# Nanobody substitutions at a Pseudomonas AraC effector-binding domain

A tryptophan on a strand, flanked by a helix and proline-containing loops, marks the nanobody's site on the target, an AraC effector-binding domain-containing protein from Pseudomonas. Every structure and binding outcome here is computed, and none is measured.

Target sequence: MGLSGRDASIYKETTMPLSITELPAFTVMGLEYTGDGQGGSIAQLWHDVTHRLAELQLPSAPQQWFGLTLGPPPGALRYLAGIKVDENTPVPEGMLRYTVPAQKYLQFTHIGTTDTLPDTYEYLYARVLPERGLEPKKAVSFERYDEHFKGPDNPASEVNLYIPIY

Starting nanobody: QVQLVESGGGLVQVGGSLRLSCVVSGSISEIYVIGWYRQAPGKRREMVADILSDIFTFYAGSVKGRFTISRDNAKKTSYLQMNNVKPEDTGVYYCRLIQRNDYWGQGTQVTVSS

Modelled complex:
Amino acid sequence: MGLSGRDASIYKETTMPLSITELPAFTVMGLEYTGDGQGGSIAQLWHDVTHRLAELQLPSAPQQWFGLTLGPPPGALRYLAGIKVDENTPVPEGMLRYTVPAQKYLQFTHIGTTDTLPDTYEYLYARVLPERGLEPKKAVSFERYDEHFKGPDNPASEVNLYIPIY
Amino acid sequence: QVQLVESGGGLVQVGGSLRLSCVVSGSISEIYVIGWYRQAPGKRREMVADILSDIFTFYAGSVKGRFTISRDNAKKTSYLQMNNVKPEDTGVYYCRLIQRNDYWGQGTQVTVSS
Repeated sequence: MGLSGRDASIYKETTMPLSITELPAFTVMGLEYTGDGQGGSIAQLWHDVTHRLAELQLPSAPQQWFGLTLGPPPGALRYLAGIKVDENTPVPEGMLRYTVPAQKYLQFTHIGTTDTLPDTYEYLYARVLPERGLEPKKAVSFERYDEHFKGPDNPASEVNLYIPIY
Repeated sequence: QVQLVESGGGLVQVGGSLRLSCVVSGSISEIYVIGWYRQAPGKRREMVADILSDIFTFYAGSVKGRFTISRDNAKKTSYLQMNNVKPEDTGVYYCRLIQRNDYWGQGTQVTVSS
């Protein structure tokens, strides 16, 4: 059974890779990176956050992981990798907590390695959003990782992308 | 008290394969990192691979594509599948468990011969 008491994998049979959804505000706790995003820096951030969260002895294993883009290119990338927590969760030393506001999103499921995520984002911004008459919002976007993520180098991995829209 | 026991080491020919196992005894947190490090003679101990939640795997560049880490939570066991081994893979391989405390096994020797 493991963690399958709330097993999202059994609900996947006909999930479309693209949808429009509104989400309530939610809070992520983790580690932040600021920089150009090069040289494996985001992968190193994820490595660091997994080690840090293991040290905290959380009462239950998280079923979902979040990557928030707080300051997208062309400026400096600000990226927060972590887990969903209650908005009043105490922040351990060296970590940050960020509340994403209630927003409307274009949701898209990326299938592939994380190295191909930039191609997917280019496709969404250059083709999908304009062709559907959707206007991207200059606000926090994020990635959501669940049990369908099989690691960064597995071509069958799924990464759920959320682009804020008007 | 947490203890880690590695097994599966030994002599392997260049280009061959070997599977290491690490069995954890004692209390394991709901979230933990388990991984493998190695130390060649005269070198510092280096990370080879680790894994959290069966979905976040990390590999040293020198082993990426050749080694695969996995774990079996029911058996409290981590595996390191070593394929296409090279002479530079020779060393003592240590299992490491990260939770509130940092735990290490005693190591298992891997020797790659030509």

Numbering runs sequentially along each chain, with no antibody scheme. The tryptophan is target W65, initially touched by binder I31 in CDR1 and L52 and F56 in CDR2. The neighbouring target helix presents W46, H47, T50, H51 and A54. Each mutant is built from the incumbent, the best design so far, and its substitutions carry forward only if it takes over.

## I31Y, I55M and I98V

Together, I31Y, I55M and I98V are predicted to make the binder far more potent than the starting design. The tyrosine keeps isoleucine's contacts with target A54, L58, P62 and W65 and adds L53 and A61. In CDR2, M55 reaches beyond target F149 to W65 and D146, while the shorter V98 in CDR3 only grazes target H51. Broader packing may explain the gain, though no substitution is isolated. This mutant becomes the incumbent.

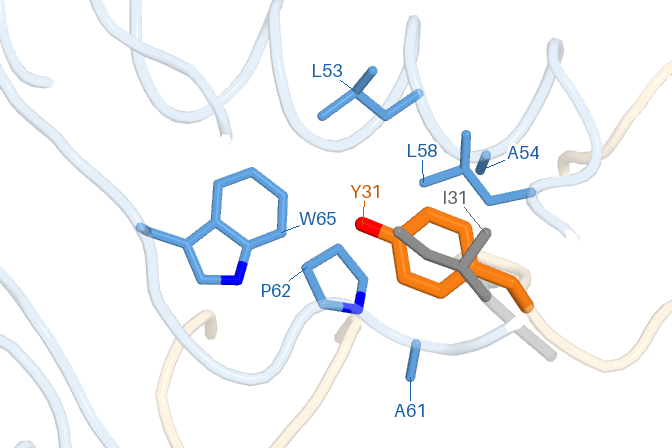
I31Y beside target L53, A54, L58, P62 and W65, with the old side chain gray, the new one orange and target residues blue. In every panel, a dashed line is a polar contact in that particular model; only those that persist from model to model count as bonds in the text.

## Y31R

When you put Y31R into the binder, predicted affinity falls sharply. The tyrosine lies against a nonpolar patch around target L53, L58 and P62, which would probably offer a charged group little compensation for losing water. The mutant cannot be placed reliably, so its contacts are unknown.

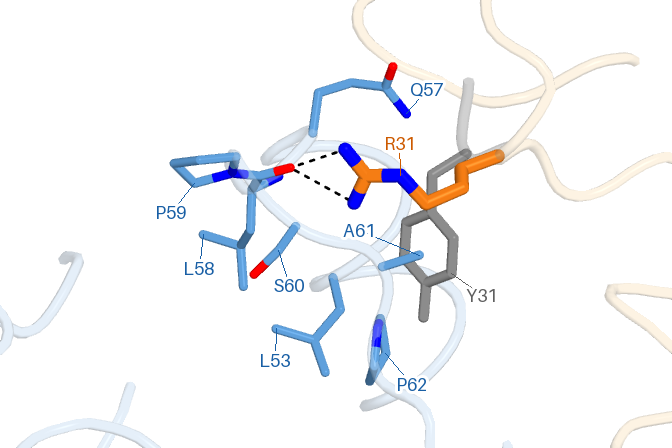
Y31R with target L53 and the loop from Q57 to P62.

## F56S and F58L

Built from the incumbent, the F56S and F58L mutant is modelled as much the weaker binder. Both phenylalanines rest on target W46 and T50, with F56 also meeting target W65 and F58 meeting target H47. No dependable binding geometry emerges without them, plausibly because too much hydrophobic surface is gone.

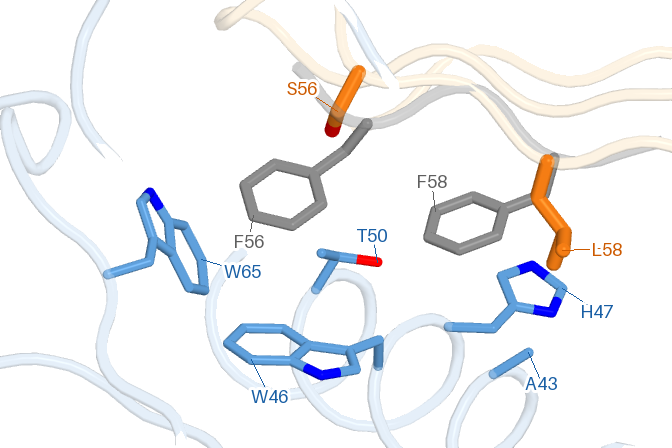
F56S and F58L, overlaid on the earlier pose, with target W46, H47, T50 and W65.

## Y31L and M55F

Y31L with M55F is expected to leave the binder less potent than the incumbent. Leucine retains target L53, A54, P62 and W65 but gives up L58 and A61. The rigid F55 trades target F149 for the polar Q63 and E147, and binder F56 leaves target T50. Either substitution could contribute.

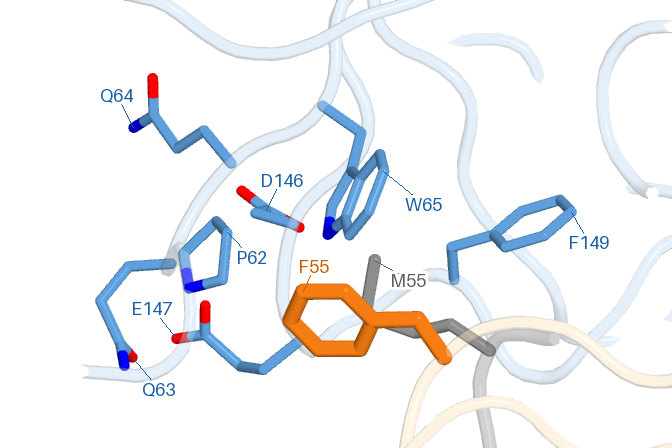
M55F with target Q63, W65, D146, E147 and F149.

## Y31G

With Y31G in the binder, computed affinity falls. Where the ring covers the nonpolar patch, glycine merely brushes target A54. Lost packing is the likely cost, perhaps along with a more flexible CDR1.

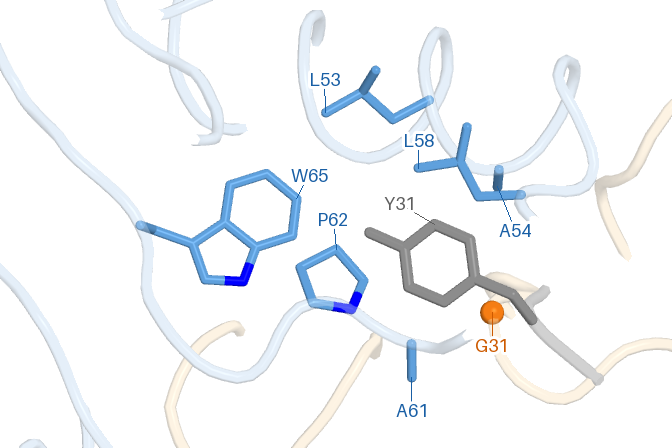
Y31G with target L53, A54, L58, P62 and W65.

## F56Y and F58W

The F56Y and F58W mutant is predicted to be a far weaker binder than the incumbent. W58 keeps the same partners, but Y56 shifts from target T50 and W65 to F149 and P152, and binder M55 loses target D146 and F149. The larger side chains may not fit without displacing CDR2.

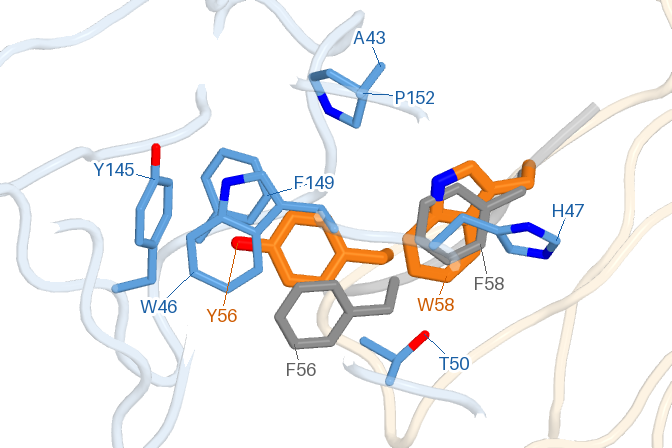
F56Y and F58W with target W46, H47, T50, F149 and P152.

## Y31S and L52P

In the model, Y31S and L52P render the binder less potent. The small, polar serine only skims the patch that tyrosine covers. Proline keeps leucine's contact with target T50 but loses W65, and may also strain the CDR2 backbone.

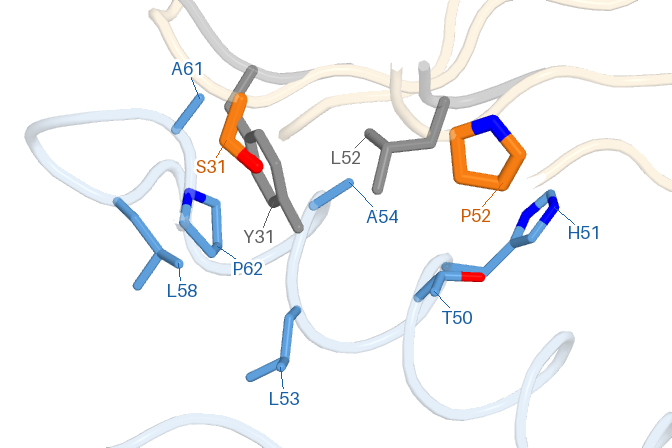
Y31S and L52P with target T50, L53, A54, L58 and P62.

## Y31L, V33I and D54N

When you introduce Y31L, V33I and D54N, predicted affinity drops steeply. L31 loses target A61 and W65, while I33 in CDR1 adds target T50. Binder D54 lightly touches target K150 and G151, whereas N54 hydrogen-bonds to target T50 and leans on W65. Meanwhile binder L52 loses target W65 and binder F56 loses target T50, suggesting that the new bond does not repay the disturbed packing.

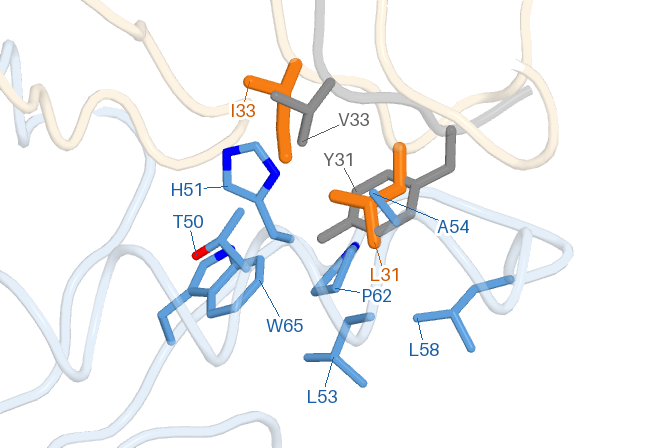
Y31L and V33I with target T50, H51, L53, A54 and P62.

## V33L, F56L and F58L

The mutant carrying V33L, F56L and F58L is computed to be much the weaker binder. It yields no trustworthy complex. Leucine may be a poor match for the surface the flat rings cover around target W46, and may crowd target H51 where binder V33 sits.

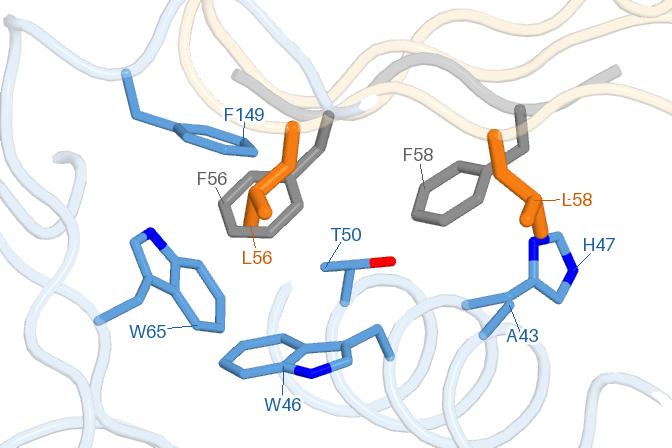
F56L and F58L with target W46, H47, T50 and W65.

## Y31L, F58A and V98I

Y31L, F58A and V98I are predicted to leave the binder about as potent as the incumbent, which stays. L31 gives up target L58 and A61, A58 keeps target H47 but loses W46 and T50, and I98 remains at the fringe. These thinner contacts do not explain the tie, but the ring at binder position 58 appears dispensable in this combination.

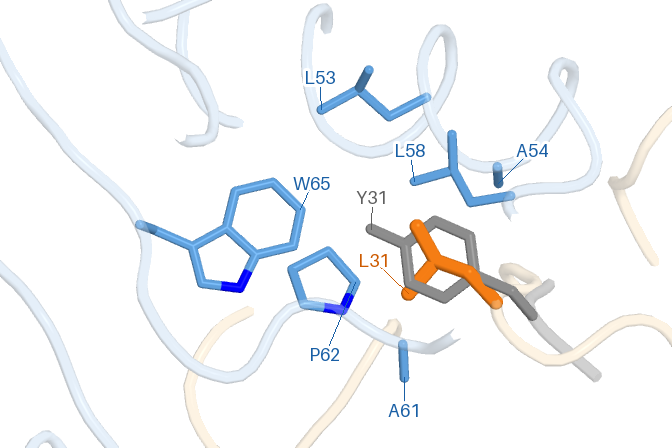
Y31L with target L53, A54, L58, A61, P62 and W65.

## T57I

Put T57I into the binder and modelled affinity rises. Neither threonine nor isoleucine at this CDR2 position contacts the target steadily. Elsewhere, binder Y31 gains a hydrogen bond to the backbone of target T50, and the backbones of binder D54 and target G151 form another. The effect is presumably indirect, perhaps through steadying the segment that carries binder F56 and F58. This mutant becomes the incumbent.

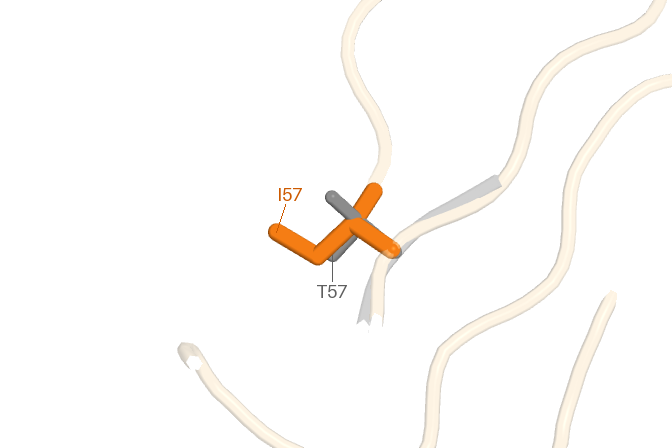
T57I, with no target residue near enough to draw.

## D54P and F56L

Built from the new incumbent, the D54P and F56L mutant is expected to be the weaker binder by far. Proline restricts the backbone and lacks an amide hydrogen, and the bond to target G151 disappears. L56 still reaches target W65 but no longer bridges to W46 and T50. Both losses may matter.

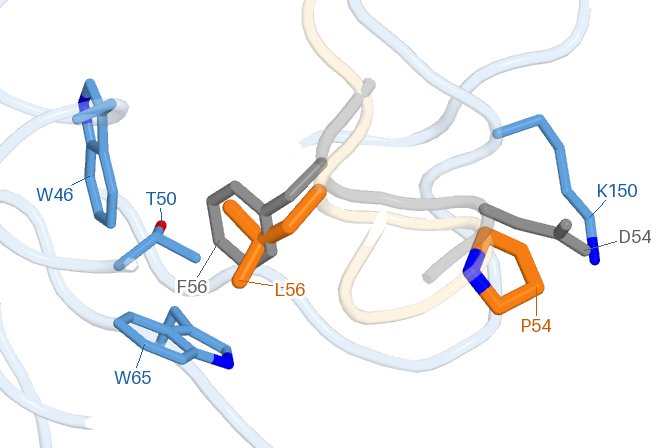
D54P and F56L with target W46, T50, W65 and K150.

## Y31I, L52R and F56D

Y31I, L52R and F56D make the binder far less potent in the prediction. All three original side chains touch target W65, and the mutant has no reliable placement. Isoleucine at 31 is accommodated in the starting design, so the new charges facing a largely nonpolar surface are the likelier cause.

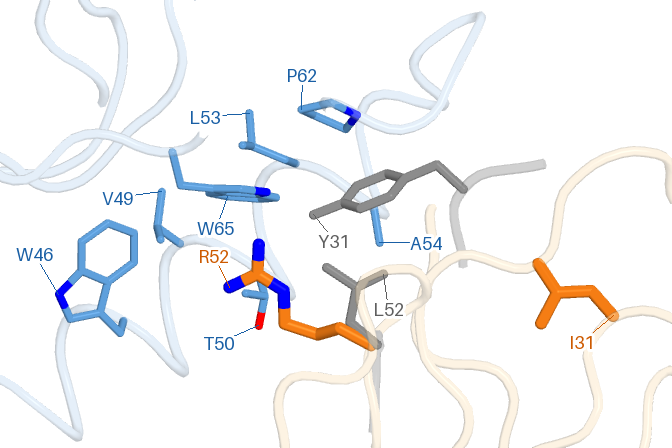
Y31I and L52R, overlaid on the earlier pose, with target T50, L53, A54, P62 and W65.

## Y31L and V98I

When Y31L and V98I go into the binder, predicted affinity rises. L31 holds target L53, A54 and P62, giving up L58, W65 and the bond to T50. The backbone bond to target G151 also goes. In return, I98 settles against target H51, binder V33 and F58 gain target T50, and binder E30 gains target S60. Closer seating along the helix may outweigh the lost bonds. Both substitutions pass into the incumbent.

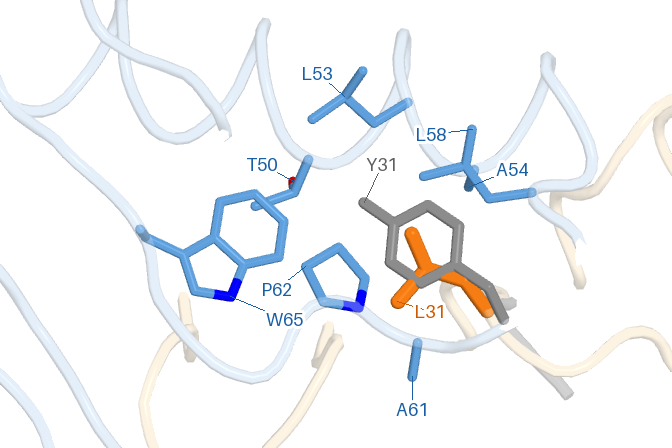
Y31L with target T50, L53, A54, L58, P62 and W65.

## V33L, L52Y and M55F

The V33L, L52Y and M55F mutant is modelled as a much weaker binder than the incumbent. L33 trades target T50 for A54, Y52 also reaches target A54, and F55 again exchanges target F149 for E147. Binder Y32 picks up contacts while binder L31 loses target L53 and P62, as if the added bulk pushes CDR1 aside.

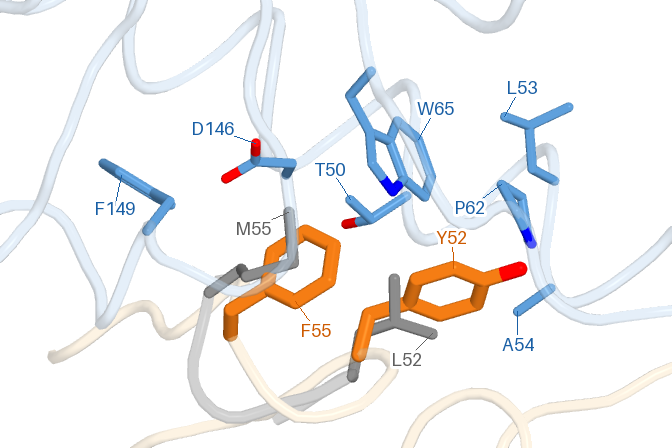
L52Y and M55F with target T50, A54, W65, D146 and F149.

## L31E, D54G and R96S

L31E, D54G and R96S are predicted to render the binder far less potent. No credible complex is available to explain why. Glutamate would bring a charge to target L53, A54 and P62. Binder D54 and R96 hardly meet the target, but may help shape CDR2 and CDR3.

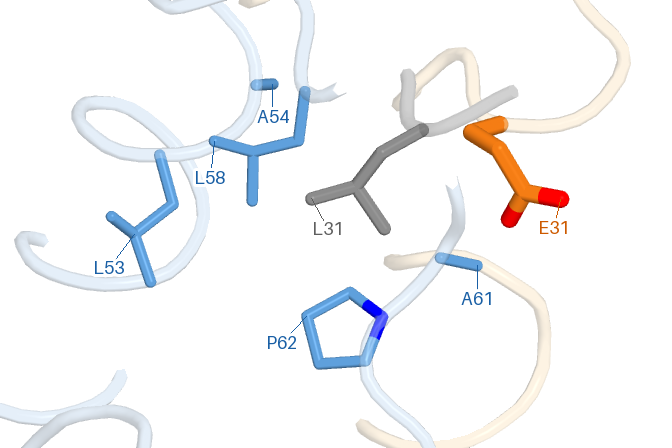
L31E, overlaid on the earlier pose, with target L53, A54, L58, A61 and P62.

## I31L, I55M and T57I in the final design

The best design is the incumbent left by Y31L and V98I, predicted to bind far better than the start and with a confidently modelled interface. Position 98 is back to isoleucine, so the net substitutions are I31L, I55M and T57I.

Final nanobody: QVQLVESGGGLVQVGGSLRLSCVVSGSISELYVIGWYRQAPGKRREMVADILSDMFIFYAGSVKGRFTISRDNAKKTSYLQMNNVKPEDTGVYYCRLIQRNDYWGQGTQVTVSS

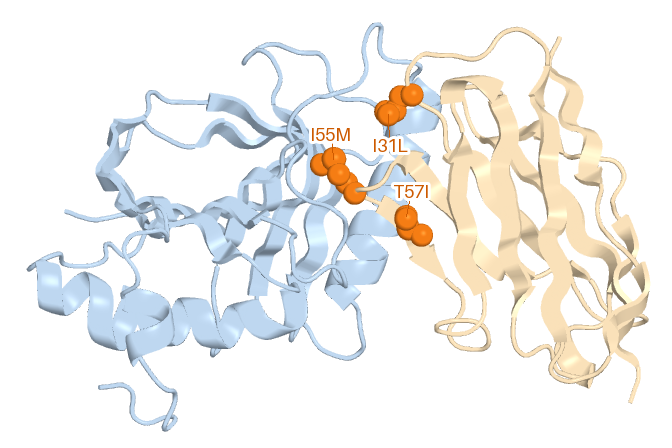
The final complex, target pale blue and binder pale orange, with I31L, I55M and T57I as orange spheres.

## What the target wants

The predictions favor hydrophobic side chains fitted around the target helix and W65. Binder position 31 suits leucine or tyrosine, with leucine ahead when accompanied by I98 and I57. Binder L52 and F56 bridge target T50 and W65, flexible M55 reaches target F149, and I57 seems to help indirectly. Binder F58 covers target W46 and H47, though alanine is tolerated in one combination, and binder V33 and I98 meet target H51.

Polar contacts link binder D50 to target H47 and H51, binder K64 to target D153, and binder R100 to target Q57, but no mutant tests their worth.

The predictions argue against charged or tiny residues at binder position 31. They also disfavor charge or proline in the contacting part of CDR2, extra bulk at 33, 52 and 55, and every tested replacement of F56, although that evidence comes only from combined substitutions.